The target was a DUF3592 domain-containing protein from Planctomycetaceae.

Target sequence: MDDEEELKSFKRILFATVLFLISTYFAFKEVKYIIFGKTATATVQRVFETEERGRRGRKRKLLAIEYSFMDESGRSHSERDDVAVSWGDPGKSVEVEYLSGVEDSSRLHGHSNKTSIWIFLGCLSWLTYTGYKLAKEANEPFKPQRR

Starting minibinder sequence: SEERLYRRIEEAAEPRHLAQFRRQAGGRPLSPRELIRNVNRIAAAEFPAAAGRAGFALLIGGLTGDEELIRDAFDDFDRHFEQFLIYFDMFANN

Predicted structure:
């Protein structure tokens, strides 16, 4: 492999590793909902369209859903979750998930960050394969050690 | 310039990596290019493993409430990341 190709390989590994760590952080947050998350039936208070500013100043429309629910200890919470307009108006009630004892942790049931989990798995697989392949190649320029 | 490169490698590389290079060479002298190439490839193999351990420690530590496990894994990752960047810099500048 020439120097240009090795530099490109090194840059790919660095990029994939940064992406892997970012996705690990978000995937860990999703795992907390899977293991410790609780569900409740929430009463929908308001549904309205809102706008979110994108990275390049573009506006995109979201569906804001305001709701109230009772947690497992009997405390009432009024919270809001912004979803894609394709989610659709939930009607009078909606299922939400939350983390007990964590303020503002609720979200609509099913509004999860699955993309981060898939990125995490993809990066882990690619890094493992690439690391194995590169370790074998590093041993080839030198003669194998005799035993 | 090759003498300067040898010195940078010896100063930056971990002792276990240098020992591995000498074993792989079988006693013959190594060129600076061979040293850089193998340093990069060892870092490329070990760095993903350190990242994986940090990711796994975040999952286990978060689930069990073990903050020391998380902290130790981040410290380990920081050392490997720093070494990876040092090795990358040596390769990019030579």

All structures and binding effects below were predicted rather than measured, and experiments might show otherwise.

The first design carried R23H, and predicted target binding was preserved. Position 23, in binder helix 2, made no persistent contact with the target as either arginine or histidine, which probably explained why a shorter, largely uncharged side chain made little difference. The starting design remained the parent.

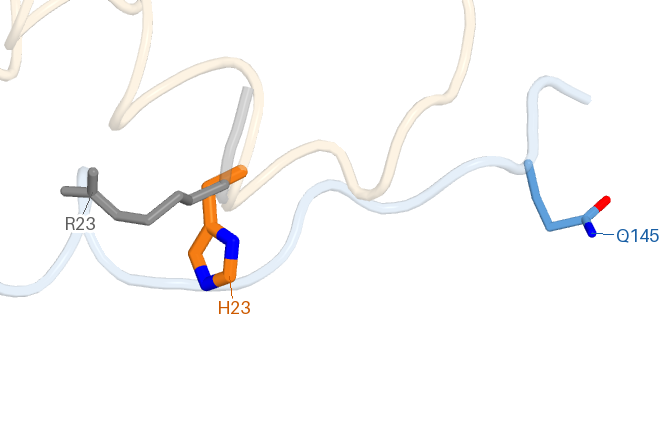
R23H is shown with target Gln145, with the old side chain in gray, the new one in orange and the target residue in blue. In every panel, a dashed line is a polar contact in that particular model; the description keeps to bonds found in a majority of the models.

Predicted binding by the F88Y variant resembled that of the parent. In binder helix 4, Phe88 lay against target Leu7, Phe10 and Lys11. Tyrosine kept the two hydrophobic partners but not the lysine, while elsewhere binder Phe21 met target Phe142. The shared aromatic ring appeared to do the work, with no net benefit from the hydroxyl, and Phe88 was retained.

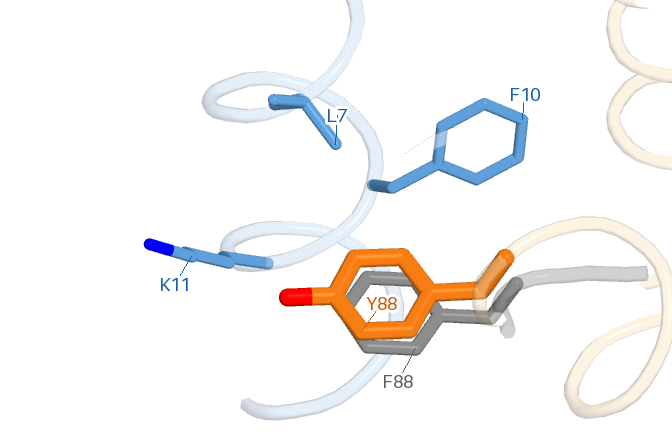
F88Y is shown with target Leu7, Phe10 and Lys11.

For L59K, the interaction with the target was predicted to be worse than the parent's. Leu59, in binder helix 3, had rested on target Phe28 and Val31. The variant could not be placed reliably on the target, so the lysine's contacts were unknown. A plausible cause was the cost of bringing a charge into this nonpolar patch. The mutation was dropped.

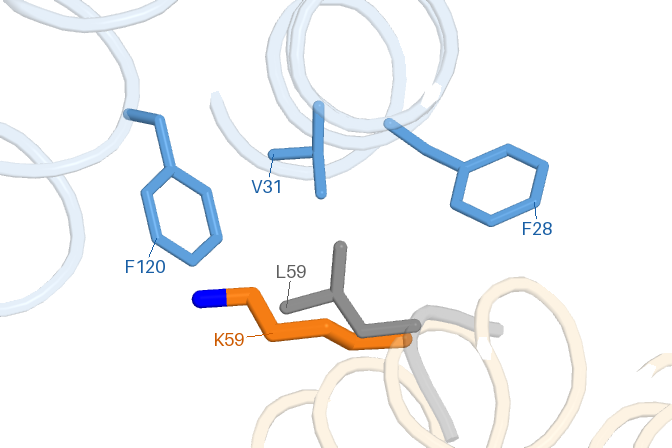
L59K is overlaid on the parent's pose, with target Phe28, Val31 and Phe120.

The R23L variant was predicted to bind the target about as well as the parent. Like arginine and histidine, leucine found no lasting partner from this helix 2 site. The similar results for charged, polar and hydrophobic side chains suggested that the position contributed little to the interface, and Arg23 stayed.

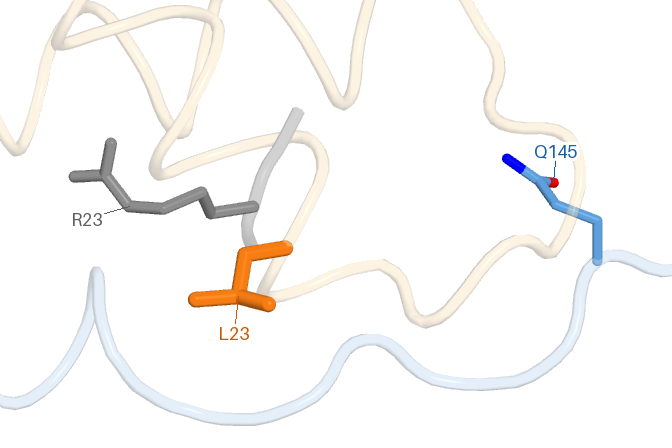
R23L is shown with target Gln145.

Modelled binding after P48I was far better than that of the parent. In binder helix 3, Pro48 had contacted target Leu127, whereas isoleucine also reached Ile13, Thr130 and Gly131, bridging segments far apart in the target sequence. Elsewhere, binder Arg41, Phe47 and Leu63 gained contacts with target Leu134, Leu14 and Phe28, respectively, although binder Ala51 parted from target Phe20. The larger, branched side chain probably filled this mostly nonpolar site more completely. Removing proline, which lacks a backbone amide hydrogen, may also have steadied the helix. This design became the parent.

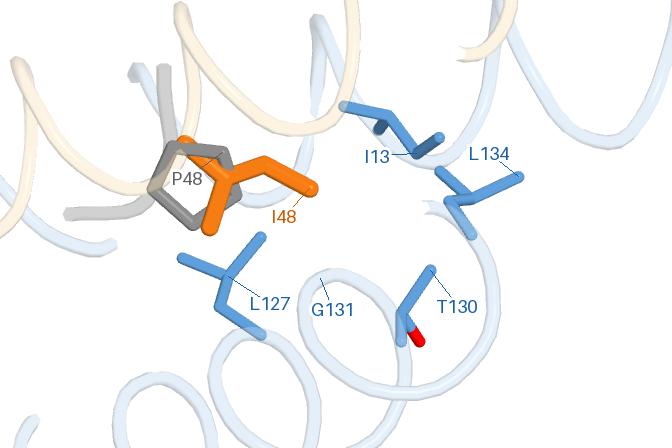
P48I is shown with target Ile13, Leu127, Thr130, Gly131 and Leu134.

With L30I, computed target binding was preserved. Leu30, in a binder loop, sat against target Phe142, which isoleucine only grazed. Meanwhile, binder Gln20 gained a hydrogen bond to the backbone of target Ala138, and another formed between the backbones of binder Gln24 and target Phe142. These gains may have offset the looser packing. The parent was unchanged.

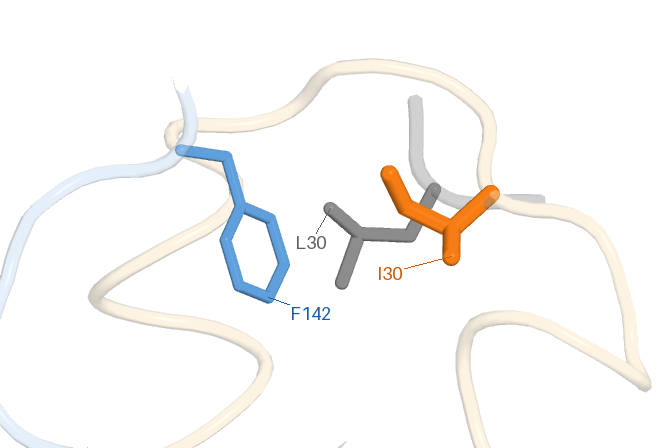
L30I is shown with target Phe142.

Predicted binding by the F91Y variant trailed that of the parent. In binder helix 4, both rings contacted target Asp3, Glu6, Leu7 and Phe10, and tyrosine added a hydrogen bond to Asp3. The contacts therefore did not explain the decline. One possibility was that partly removing the hydroxyl from water cost more than the new bond returned. Phe91 was kept.

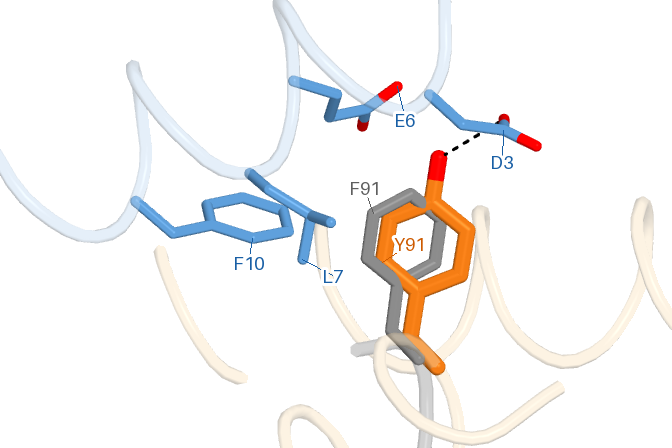
F91Y is shown with target Asp3, Glu6, Leu7 and Phe10.

For A45G, the modelled interaction with the target was worse than the parent's. Ala45, in binder helix 3, fitted against target Ala135, whereas glycine merely brushed target Leu134. Binder Ile48 also lost its contact with target Thr130. The hydrogen bonds seen with L30I reappeared, along with packing of binder Gln24 against target Ala138, but did not compensate. Removing the methyl group probably left a gap and made the helix more flexible. The mutation was not carried forward.

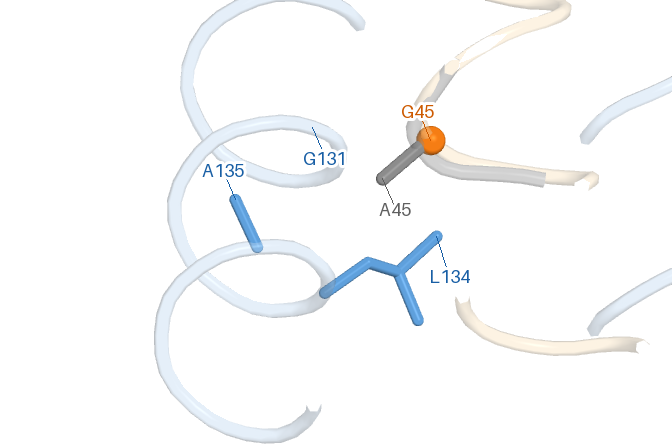
A45G is shown with target Gly131, Leu134 and Ala135.

The G52I variant was predicted to bind the target better than the parent. Gly52, one turn from Ile48 in binder helix 3, had made only marginal contact with target Phe20. Isoleucine engaged target Leu124 and Leu127, and binder Phe56 also came to rest on Leu124. The gain probably arose from extending the hydrophobic surface along this target helix at a site that had lacked a side chain. This design, carrying P48I and G52I, became the parent.

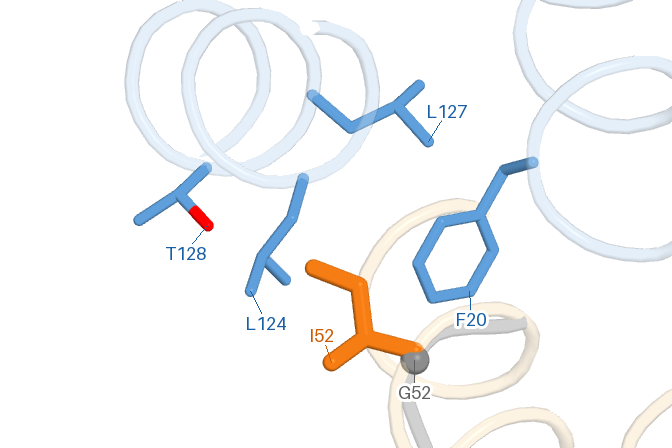
G52I is shown with target Phe20, Leu124, Leu127 and Thr128.

Computed binding after F21V was better than that of the parent. In binder helix 2, Phe21 had scarcely reached target Ala138, while the smaller valine settled against target Phe142. Binder Gln20 and Gln24 gave up contacts with target Asn139 and formed hydrogen bonds to the target backbone, Gln20 at Ala138 and Gln24 at Glu137 and Phe142. The salt bridge between binder Arg37 and target Glu6 was lost. Valine may have let the target loop fit more closely. Some of the same hydrogen bonds had appeared with L30I and A45G without improvement, so they were unlikely to be the whole explanation. F21V was added to the parent.

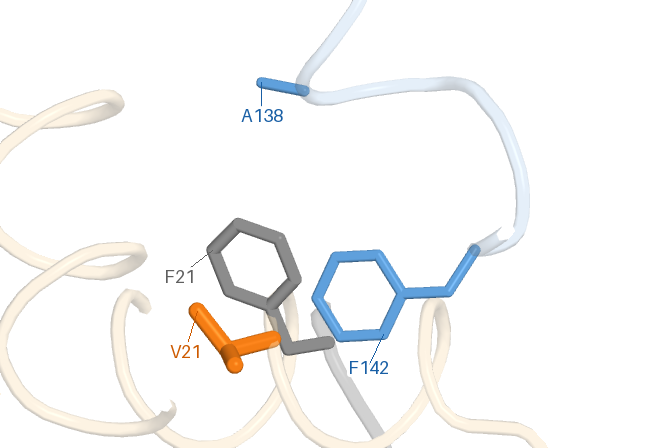
F21V is shown with target Ala138 and Phe142.

With L58K, predicted target binding was preserved. Leu58, in binder helix 3, contacted target Thr24 and Tyr25, while lysine lay along Thr24 and Phe28. Binder Phe84 and Leu85 both lost contact with target Leu14. Lysine's aliphatic stem may have stood in for leucine while its charge stayed in solvent, an arrangement apparently unavailable at neighboring position 59. Leu58 was retained.

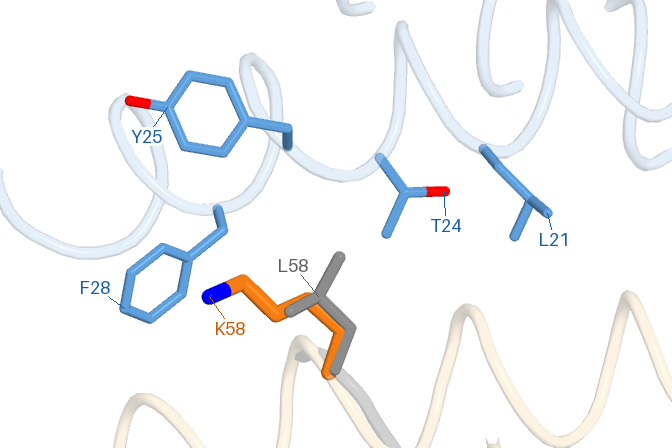
L58K is shown with target Leu21, Thr24, Tyr25 and Phe28.

Modelled binding by the R28S variant resembled that of the parent. Arg28, in a binder loop, only skimmed target Phe142, and serine had no consistent target partner. The long, charged side chain thus seemed to contribute little at this edge of the interface. The parent was unchanged.

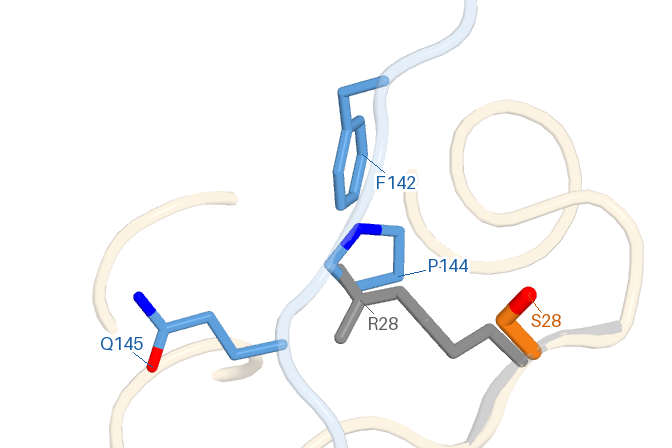
R28S is shown with target Phe142, Pro144 and Gln145.

For F81Y, the predicted interaction with the target was about equal to the parent's. Either ring at this site in binder helix 4 leaned on target Leu14, and the hydroxyl added no target contact. As at position 88, tyrosine appeared to be tolerated without benefit, and Phe81 stayed.

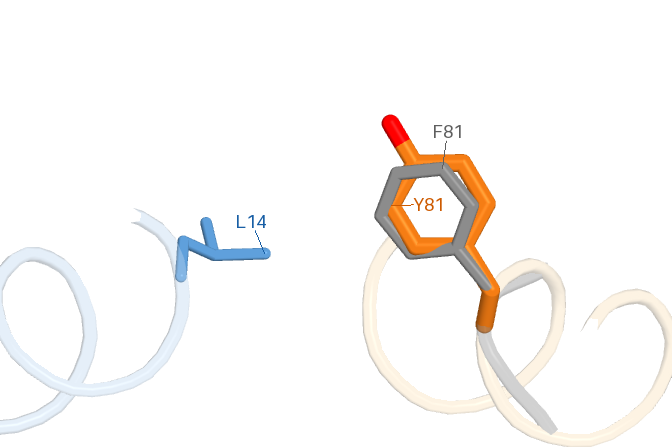
F81Y is shown with target Leu14.

The F56Y variant was expected to bind the target about as well as the parent. Phe56, in binder helix 3, lay against target Leu124, but tyrosine made only glancing contact. Loosening this contact apparently cost little, perhaps because binder Ile52 also covered that leucine. The mutation was not kept.

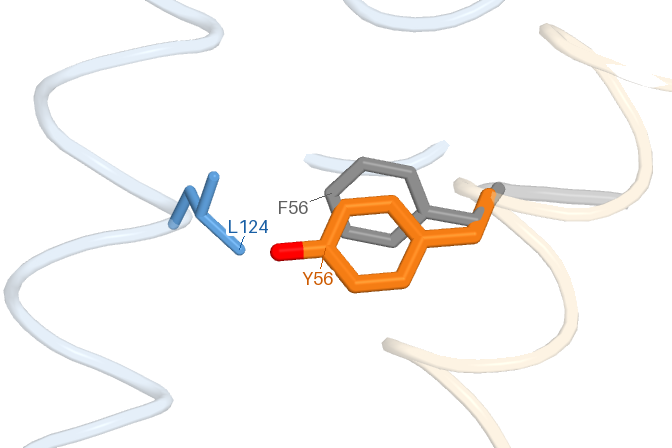
F56Y is shown with target Leu124.

Predicted binding after Q24K was on par with that of the parent. Gln24, in binder helix 2, formed hydrogen bonds to the backbone of target Glu137 and Glu140. Lysine kept the first and replaced the second with packing against Glu140. Both residues contacted target Ala138 and Phe142 and made the same backbone-to-backbone hydrogen bond with Phe142. This largely conserved arrangement probably explained the neutral result, and Gln24 was retained.

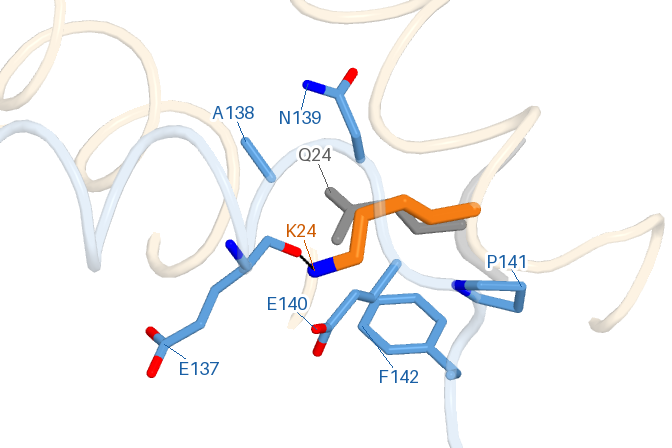
Q24K is shown with target Glu137, Ala138, Asn139, Glu140, Pro141 and Phe142.

The best design overall combined P48I, G52I and F21V. Its interface was modelled with confidence, and it was predicted to bind far better than the starting design.

Final sequence: SEERLYRRIEEAAEPRHLAQVRRQAGGRPLSPRELIRNVNRIAAAEFIAAAIRAGFALLIGGLTGDEELIRDAFDDFDRHFEQFLIYFDMFANN

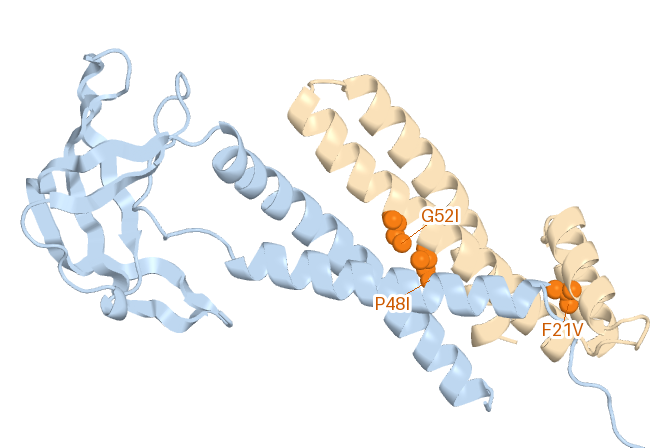
The final complex is shown with the target in pale blue, the binder in pale orange and the side chains introduced by F21V, P48I and G52I as orange spheres.

Overall, the predictions favored a binder that presented a continuous hydrophobic face to the target helices. On binder helix 3, this meant branched aliphatic side chains at positions 48 and 52, facing the target surface around Ile13, Leu124 and Leu127. It also meant alanine rather than glycine at 45, against target Leu134 and Ala135, and leucine at 59, against target Phe28. On helix 2, compact valine was preferred to phenylalanine at 21, beside target Phe142, with polar residues at 20 and 24 bonding to the nearby target backbone.

On helix 4, aromatic rings at 81, 84, 88 and 91 covered target Leu7, Phe10 and Leu14. Binder Arg33, Arg37 and Arg41 paired with target Asp3 and Glu6, although no mutation tested their contribution. The predictions argued against lysine at 59, tyrosine at 91, proline at 48 and glycine at 45 or 52, and were largely indifferent to the substitutions tried at 23, 24, 28, 30, 56, 58, 81 and 88.